Designing a minibinder against the ribonuclease P protein component

The target is the bacterial ribonuclease P protein component.

Target sequence: HSRCFVVITRPGTGLIGFGTSKGIGTHVKRNRQRRRAQAALRQCSAPTNIDLIVMVKQNAINADLPTMVKELSFLLR

Starting minibinder: MPRYLQLAEQVRSVIEASSASKDVKDRMRFYLWMVELFPLLGKEAVVEAIEDALSLLESSSLPPETKSTASSLLKEIREVIREAN

The two are predicted to dock like this:
Amino acid sequence: HSRCFVVITRPGTGLIGFGTSKGIGTHVKRNRQRRRAQAALRQCSAPTNIDLIVMVKQNAINADLPTMVKELSFLLR
Amino acid sequence: MPRYLQLAEQVRSVIEASSASKDVKDRMRFYLWMVELFPLLGKEAVVEAIEDALSLLESSSLPPETKSTASSLLKEIREVIREAN
Repeated sequence: HSRCFVVITRPGTGLIGFGTSKGIGTHVKRNRQRRRAQAALRQCSAPTNIDLIVMVKQNAINADLPTMVKELSFLLR
Repeated sequence: MPRYLQLAEQVRSVIEASSASKDVKDRMRFYLWMVELFPLLGKEAVVEAIEDALSLLESSSLPPETKSTASSLLKEIREVIREAN
């Protein structure tokens, strides 16, 4: 179980999309969580033959970057 | 077939028939996939995907008529999604 993310994948060419869940708040706060998720994903070894949607859940707001990296890496295994 | 899916197919048809680059077509297909996943992703994520699709069209080299048609359809999807429960 991931507290910070839901990931959705399909076969593809490496396109990545980010969404923020209801409850994260304002446009500024959602953009901040998107940037944090992007930073975390850059530290993961994601397959290059998939397209990926990363949904950032409200619980991510209080997570540190190492935790986010660990959760994403697990979901992408 | 729900209205937002009918509209998404119209956007897909316009873009696939267009002179858009492979990169633009790939990105539009991706954003439309997010729209199709509305029941799973929810309003805010799908509206954000539509905003990204609109920005992609605006920055593209597509003919103005194609941009206008695709953008109008995307804006209609956005309204349908905003009105959904």

All structures and outcomes here are computed predictions, and none has been tested by experiment.

1. What happens when the starting binder receives L37→P/L41→N in helix 2 and E44→D in helix 3? Prediction: the mutant is strongly disfavored by the calculation, and the start remains the incumbent. Binder L37 originally rests against target I8 and binder L41 against target M55, both on the target's strands, while binder E44 only grazes target T20, K22 and R30. The mutant cannot be placed reliably. Proline disrupts helices and asparagine is a poor partner for methionine, so either could be responsible.

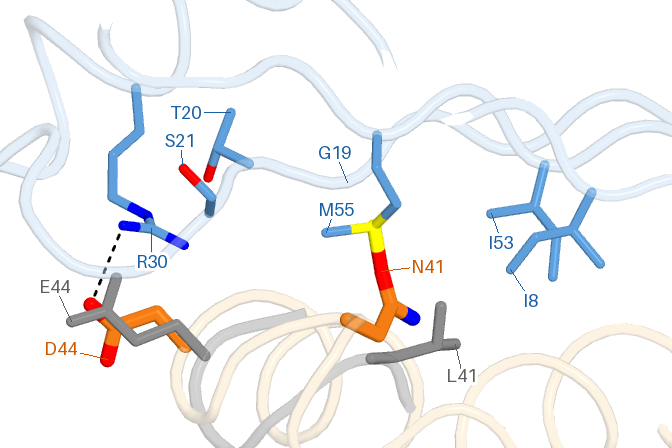
L41→N and E44→D near target I8, T20, R30 and M55, with old side chains in gray, new ones in orange and target residues in blue. Dashes in these pictures mark polar contacts in a single prediction; a bond that most other predictions lack is treated as absent in the text.

2. How does the binder respond to D26→E/W33→L in helix 2 together with E48→K in helix 3? Prediction: the substitutions greatly destabilize the complex, and the incumbent stays. Binder W33 spreads its ring over target I8, T9, R10, D51 and I53, and binder E48 forms salt bridges with target R30 and R34 and a hydrogen bond to T20. Binder D26 merely brushes target T13 and L15. No dependable binding mode emerges for the mutant. Leucine offers less surface than tryptophan, and lysine would bring positive charge to the arginines; both are plausible costs.

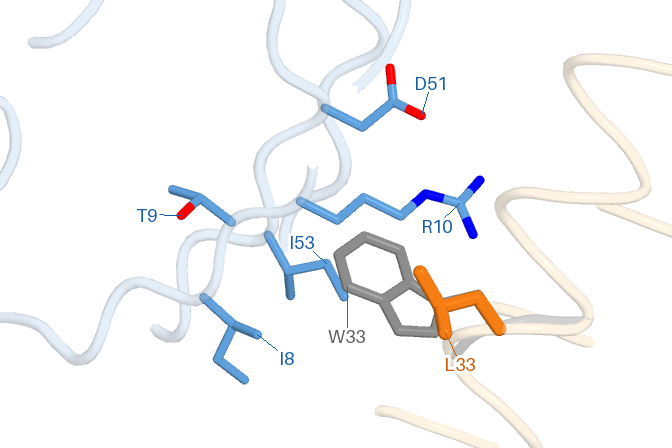
W33→L, laid onto the earlier design's pose, with target I8, T9, R10, D51 and I53.

3. Suppose helix 2 takes W33→V/M34→V/L40→I, all hydrophobic replacements. What follows? Prediction: affinity is expected to be much lower, so this mutant is dropped. Besides the broad footprint of binder W33, the substitutions affect binder M34, which lies against target I53, and binder L40, which meets target I8. The mutant's position on the target is again uncertain. Valine has a short reach, and all the new residues branch at the beta carbon, which suits a helix less well. Hydrophobic character alone appears insufficient.

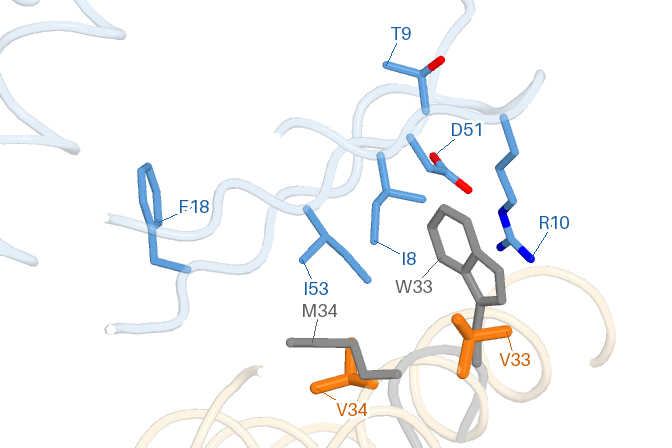
W33→V and M34→V with target I8, R10, F18, D51 and I53.

4. What does D26→N, in helix 2, do by itself? Prediction: the modelled interaction is essentially unchanged, and the start is retained. The aspartate skims target T13 and the loop residue L15, and the asparagine skims only L15. Removing the charge while keeping the shape seems to matter little at this edge of the interface.

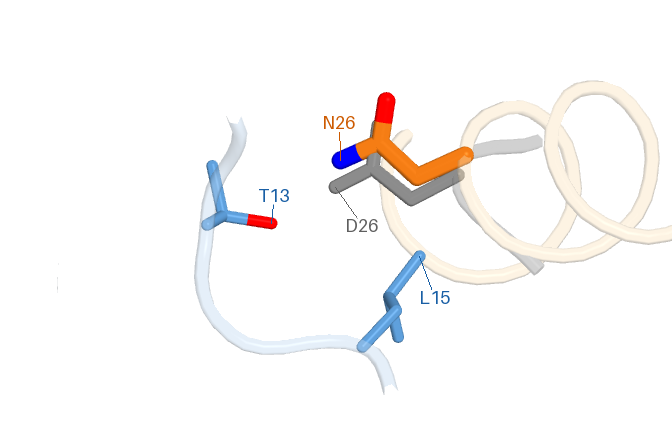
D26→N beside target T13 and L15.

5. And what of P39→K, further along helix 2? Prediction: the calculation has no real preference, and the substitution is not carried forward. Neither proline nor lysine holds a lasting contact with the target. Elsewhere, binder E44 gains a hydrogen bond to target H27 and binder F30 loses touch with target L52. A lysine away from the contact surface, with small shifts around it, is consistent with a neutral result.

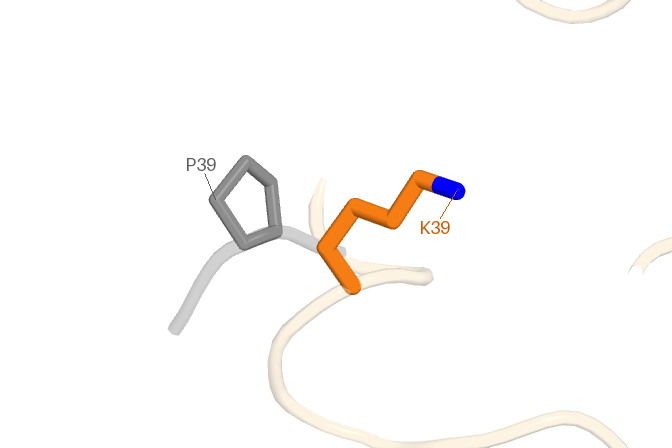
P39→K, with no target residue near enough to be drawn.

6. What comes of D26→E/E44→N/E79→R, spread across helices 2, 3 and 4? Prediction: the mutant is favored by the calculation and becomes the incumbent, with all its substitutions carried forward. Binder N44 settles against target R30, which the glutamate only approached. Binder E26 stays as marginal near target T13 and L15 as the aspartate was, and position 79 has no persistent target contact before or after. The visible change is at 44, but this mutant alone cannot assign the credit.

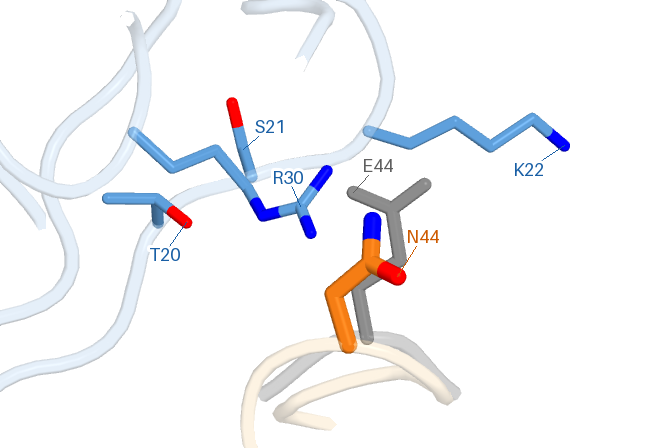
E44→N with target T20, S21, K22 and R30.

7. From this incumbent, where does E26→D/L37→G/E48→D lead? Prediction: the modelled interaction gets much weaker, and the incumbent holds. Binder D48 preserves the salt bridge to target R34, and position 26 remains peripheral. Glycine at 37 gives up the leucine's contact with target I8. Binder A45 also leaves target M55, although binder W33 picks up target D51. Glycine removes a hydrophobic side chain and makes a helix more flexible, so it is a reasonable suspect, though it is not tested alone.

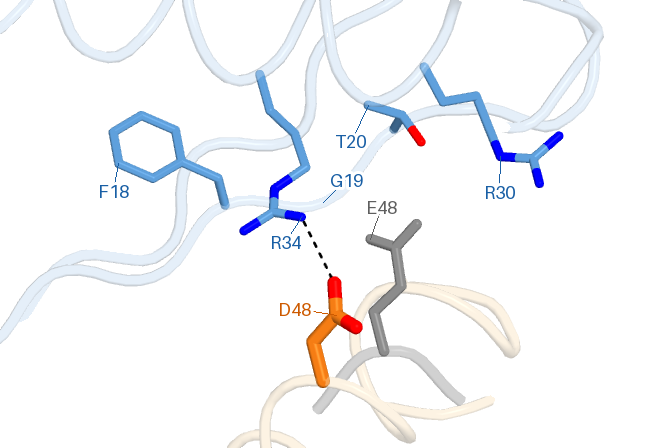
E48→D with target F18, G19, T20, R30 and R34.

8. What if N44→E alone restores the original residue in helix 3? Prediction: affinity is computed to be lower, so N44 stays. The asparagine lies against target R30, and the glutamate lies against both R30 and K22. An acid beside basic residues looks attractive, and these contacts do not explain the loss. The comparison does show that asparagine is preferred in this background, which suggests it contributed to the gain in mutant 6.

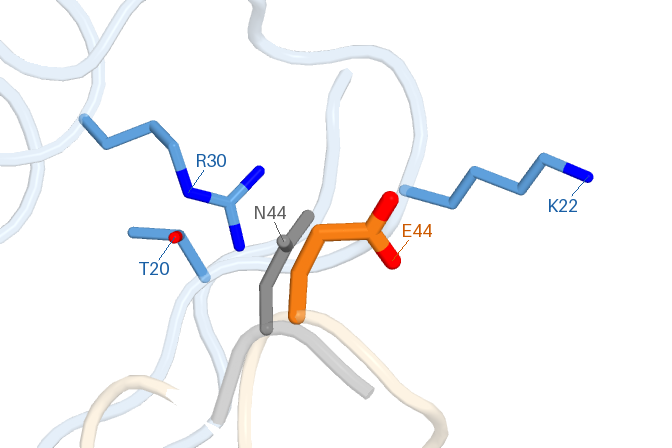
N44→E with target T20, K22 and R30.

9. How does E26→K/L37→V/E48→Y compare with the incumbent? Prediction: it destabilizes the complex severely and is set aside. Binder Y48 makes a hydrogen bond to target R30, but the salt bridge to R34 is gone. Binder V37 only just reaches target I8 and I53, and binder N44 comes away from target R30. New packing appears between binder K26 and target L15, binder W33 and target D51, and binder L41 and target I8. These additions apparently cannot make up for the lost charge pair and the looser fit at 37.

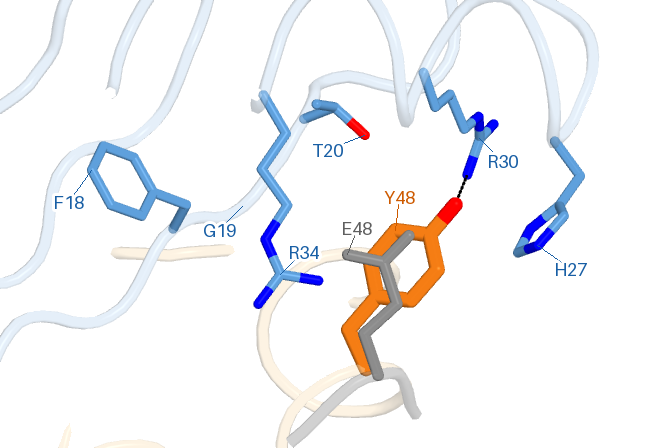
E48→Y with target T20, H27, R30 and R34.

10. What is the effect of F30→H in helix 2 combined with N44→H/E48→A in helix 3? Prediction: the calculation disfavors this mutant by a wide margin, leaving the incumbent in place. Binder F30 covers target L15, I16, G17, D51, L52 and I53. Histidine keeps the L15 to G17 stretch and hydrogen bonds to the backbone of I16 and G17, but lets go of the rest. Binder H44 lies against target K22 and R30, and binder W33 adds target D51. Binder A48 hardly reaches target R30 and cannot form the salt bridge to R34. Losing the acid may be costly, but the changes at 30 and 44 could share the blame.

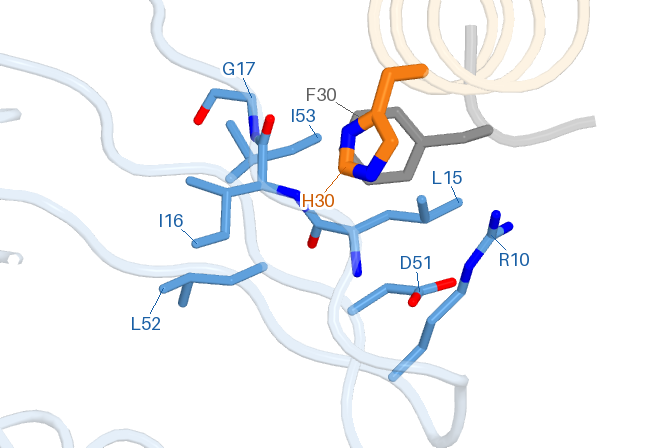
F30→H with target L15, I16, G17, D51, L52 and I53.

11. What do the nonpolar replacements R27→M/L37→F/E48→I bring? Prediction: a much lower computed affinity, and no change of incumbent. Binder M27 grazes target L15 as the arginine did, and binder F37 still meets target I8. Binder I48, however, has no stable partner, so the salt bridge to target R34 disappears. Binder F30, N44 and A45 lose target I53, R30 and M55 respectively, while binder W33 gains target D51 and binder M34 gains G17. A hydrocarbon side chain probably suits the arginine patch poorly, and the bulkier residue at 37 may also shift the helices.

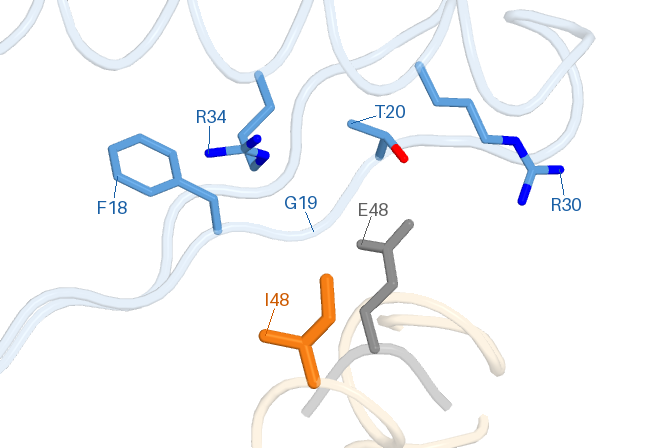
E48→I with target F18, G19, T20, R30 and R34.

12. Now consider E26→N/F30→A in helix 2 with N44→E in helix 3. How does it fare? Prediction: the modelled interaction gets stronger, and this mutant is the new incumbent. Binder A30 retains only faint contact with target L15, I16 and G17, but binder N26 and R29 now both lie against L15. Binder W33 moves off target I8 and T9 and onto D51 and L52, and binder L37 also leaves I8. Binder E44 sits loosely near target S21, K22, G23 and R30. Removing the phenyl ring may let helix 2 settle differently on the strands. No substitution is isolated here, but the glutamate that was disfavored in mutant 8 is evidently acceptable in this combination.

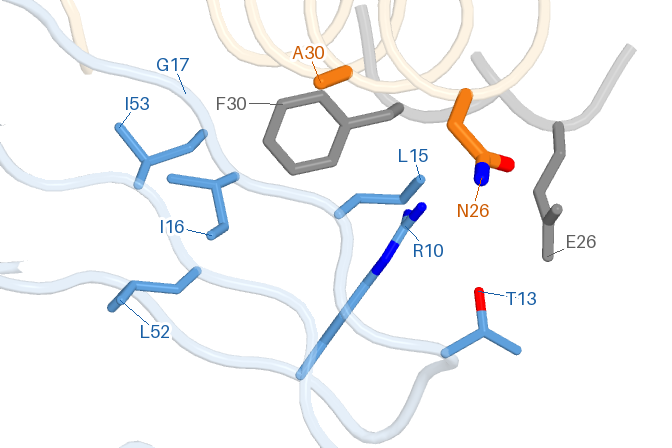
F30→A and E26→N with target T13, L15, I16, G17, L52 and I53.

13. What does the single substitution A45→I do in helix 3? Prediction: it sharply destabilizes the complex, and A45 is kept. The alanine lightly touches target T20 and M55, and isoleucine adds only a glancing contact with G19. Binder L37 regains target I8 and binder E44 meets target K22, but binder E48 loses its packing against target R34. The likely reading is that a bulky, branched residue does not fit here and nudges helix 3 out of place.

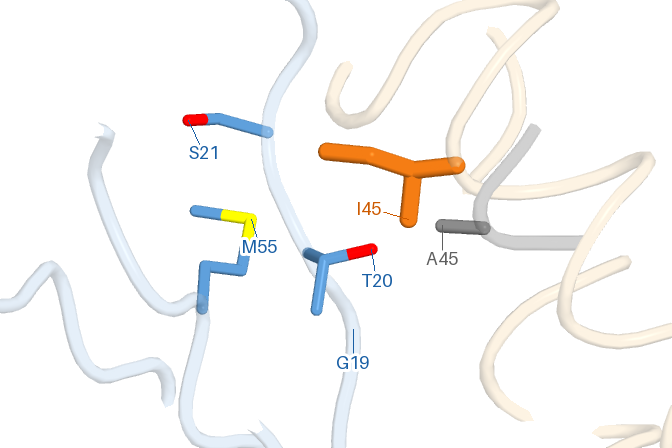
A45→I with target G19, T20, S21 and M55.

14. What happens with E48→D on its own? Prediction: affinity is computed to be higher, and the mutant takes over as incumbent. Like the glutamate, binder D48 forms salt bridges with target R30 and R34 and packs against R34, though it no longer packs against R30. Binder E44 now makes its own salt bridge to R30. The shorter acid may let both carboxylates engage the target's helix together. Mutant 7 also carried D48, so its poor showing probably arose from its other substitutions or its different background.

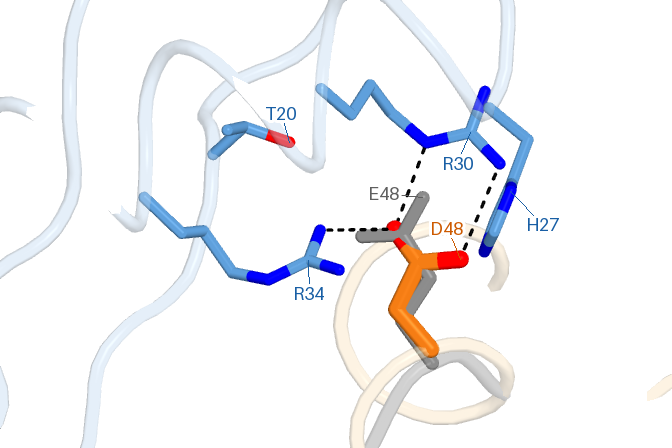
E48→D with target T20, H27, R30 and R34.

15. What is the result of L41→A/E44→R/D48→Y? Prediction: the modelled interaction becomes far weaker, and the incumbent is retained. In the incumbent, binder L41 rests on target M55, binder E44 pairs with target R30, and binder D48 pairs with R30 and R34. The mutant has no trustworthy docked arrangement. It removes both acids, introduces a positive charge near the target's arginines and trims a hydrophobic contact, any of which could contribute.

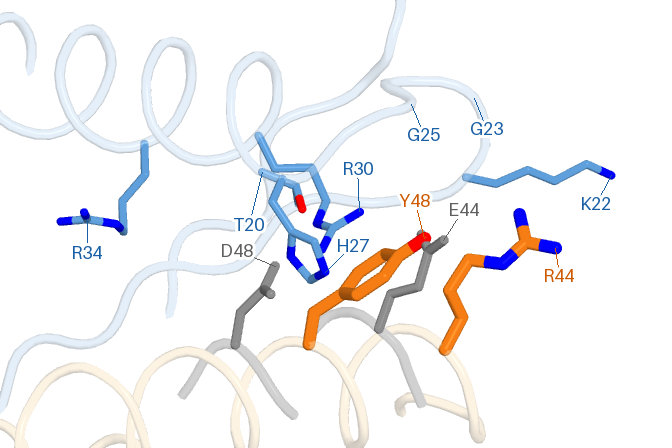
D48→Y and E44→R with target K22, H27, R30 and R34.

16. How does A30→H alone affect helix 2? Prediction: the substitution is disfavored by the calculation, and alanine stays. Histidine presses on target L15, I16 and G17, which alanine only skims, and hydrogen bonds to the backbone of G17 and L52. Meanwhile binder R29 loses target L15, binder M34 loses target G17, and binder W33 trades target L52 for I8. The ring seems to gain its contacts at its neighbors' expense, which fits the idea that a small residue here lets the helix sit better.

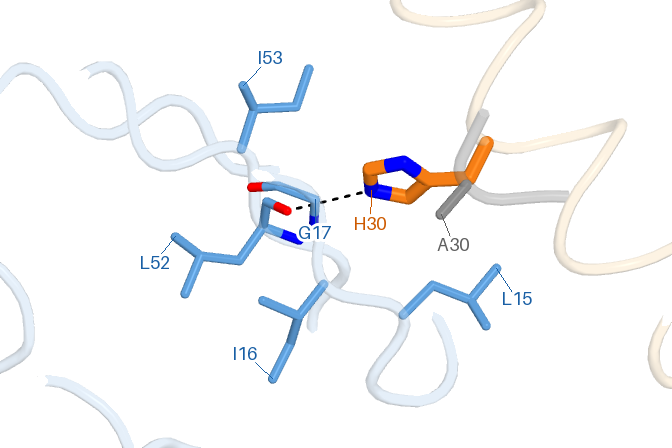
A30→H with target L15, I16, G17, L52 and I53.

17. What do the charged replacements W33→E/L41→E/D48→R produce? Prediction: a large drop in computed affinity, so the incumbent stands. Binder W33 had covered target R10, D51, L52 and I53, binder L41 had met target M55, and binder D48 had bridged target R30 and R34. The mutant cannot be positioned with any certainty. Acids are probably poor substitutes on the largely nonpolar strand surface, and arginine at 48 would face like charges.

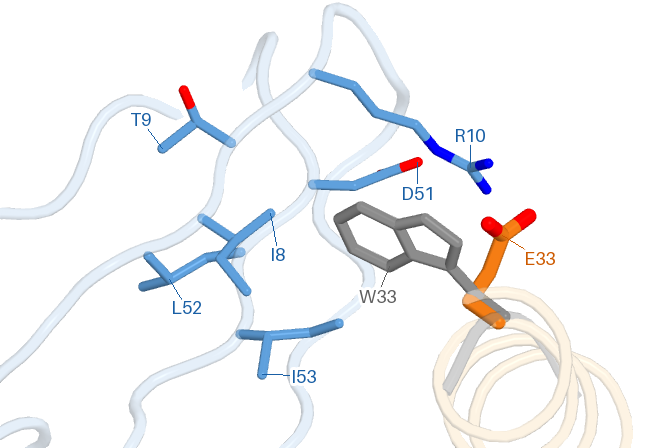
W33→E, laid onto the earlier design's pose, with target I8, R10, D51, L52 and I53.

The best design overall is mutant 14, which differs from the start by D26→N/F30→A/E48→D/E79→R. Its predicted affinity is much higher than that of the start, and its interface is modelled with confidence.

Final sequence: MPRYLQLAEQVRSVIEASSASKDVKNRMRAYLWMVELFPLLGKEAVVDAIEDALSLLESSSLPPETKSTASSLLKEIRRVIREAN

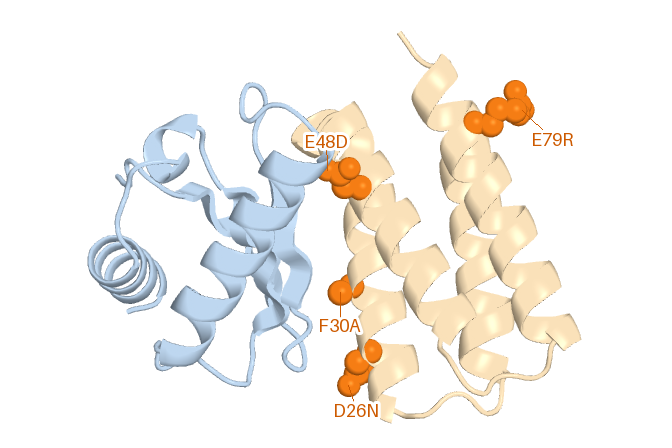
The whole final complex, with the target in pale blue, the binder in pale orange and the side chains that differ from the start as orange spheres.

What does this target want from a binder? On its strands, the predictions favor a hydrophobic face on helix 2: binder W33 over target R10, D51, L52 and I53, binder M34 against target G17, F18 and I53, binder L40 on target I8, and binder L41 on target M55. Binder N26 and R29 border this face at target L15. The evidence for keeping the hydrophobic residues, including binder L37, comes from combined substitutions, so their individual worth is uncertain.

Opposite target R30 and R34, the predictions favor an acid at binder position 48, with aspartate preferred in the final setting. Binder E44 adds a salt bridge there, although the preference at 44 depends on the background. Small side chains are favored at binder positions 30 and 45, where alanine outperforms histidine and isoleucine respectively.

The calculations argue against mutants that remove or reverse the charge at 48, replace W33, put proline or glycine at 37, or add bulk at 45. Extra contacts made by a single side chain are not enough to raise predicted affinity when its neighbors lose theirs.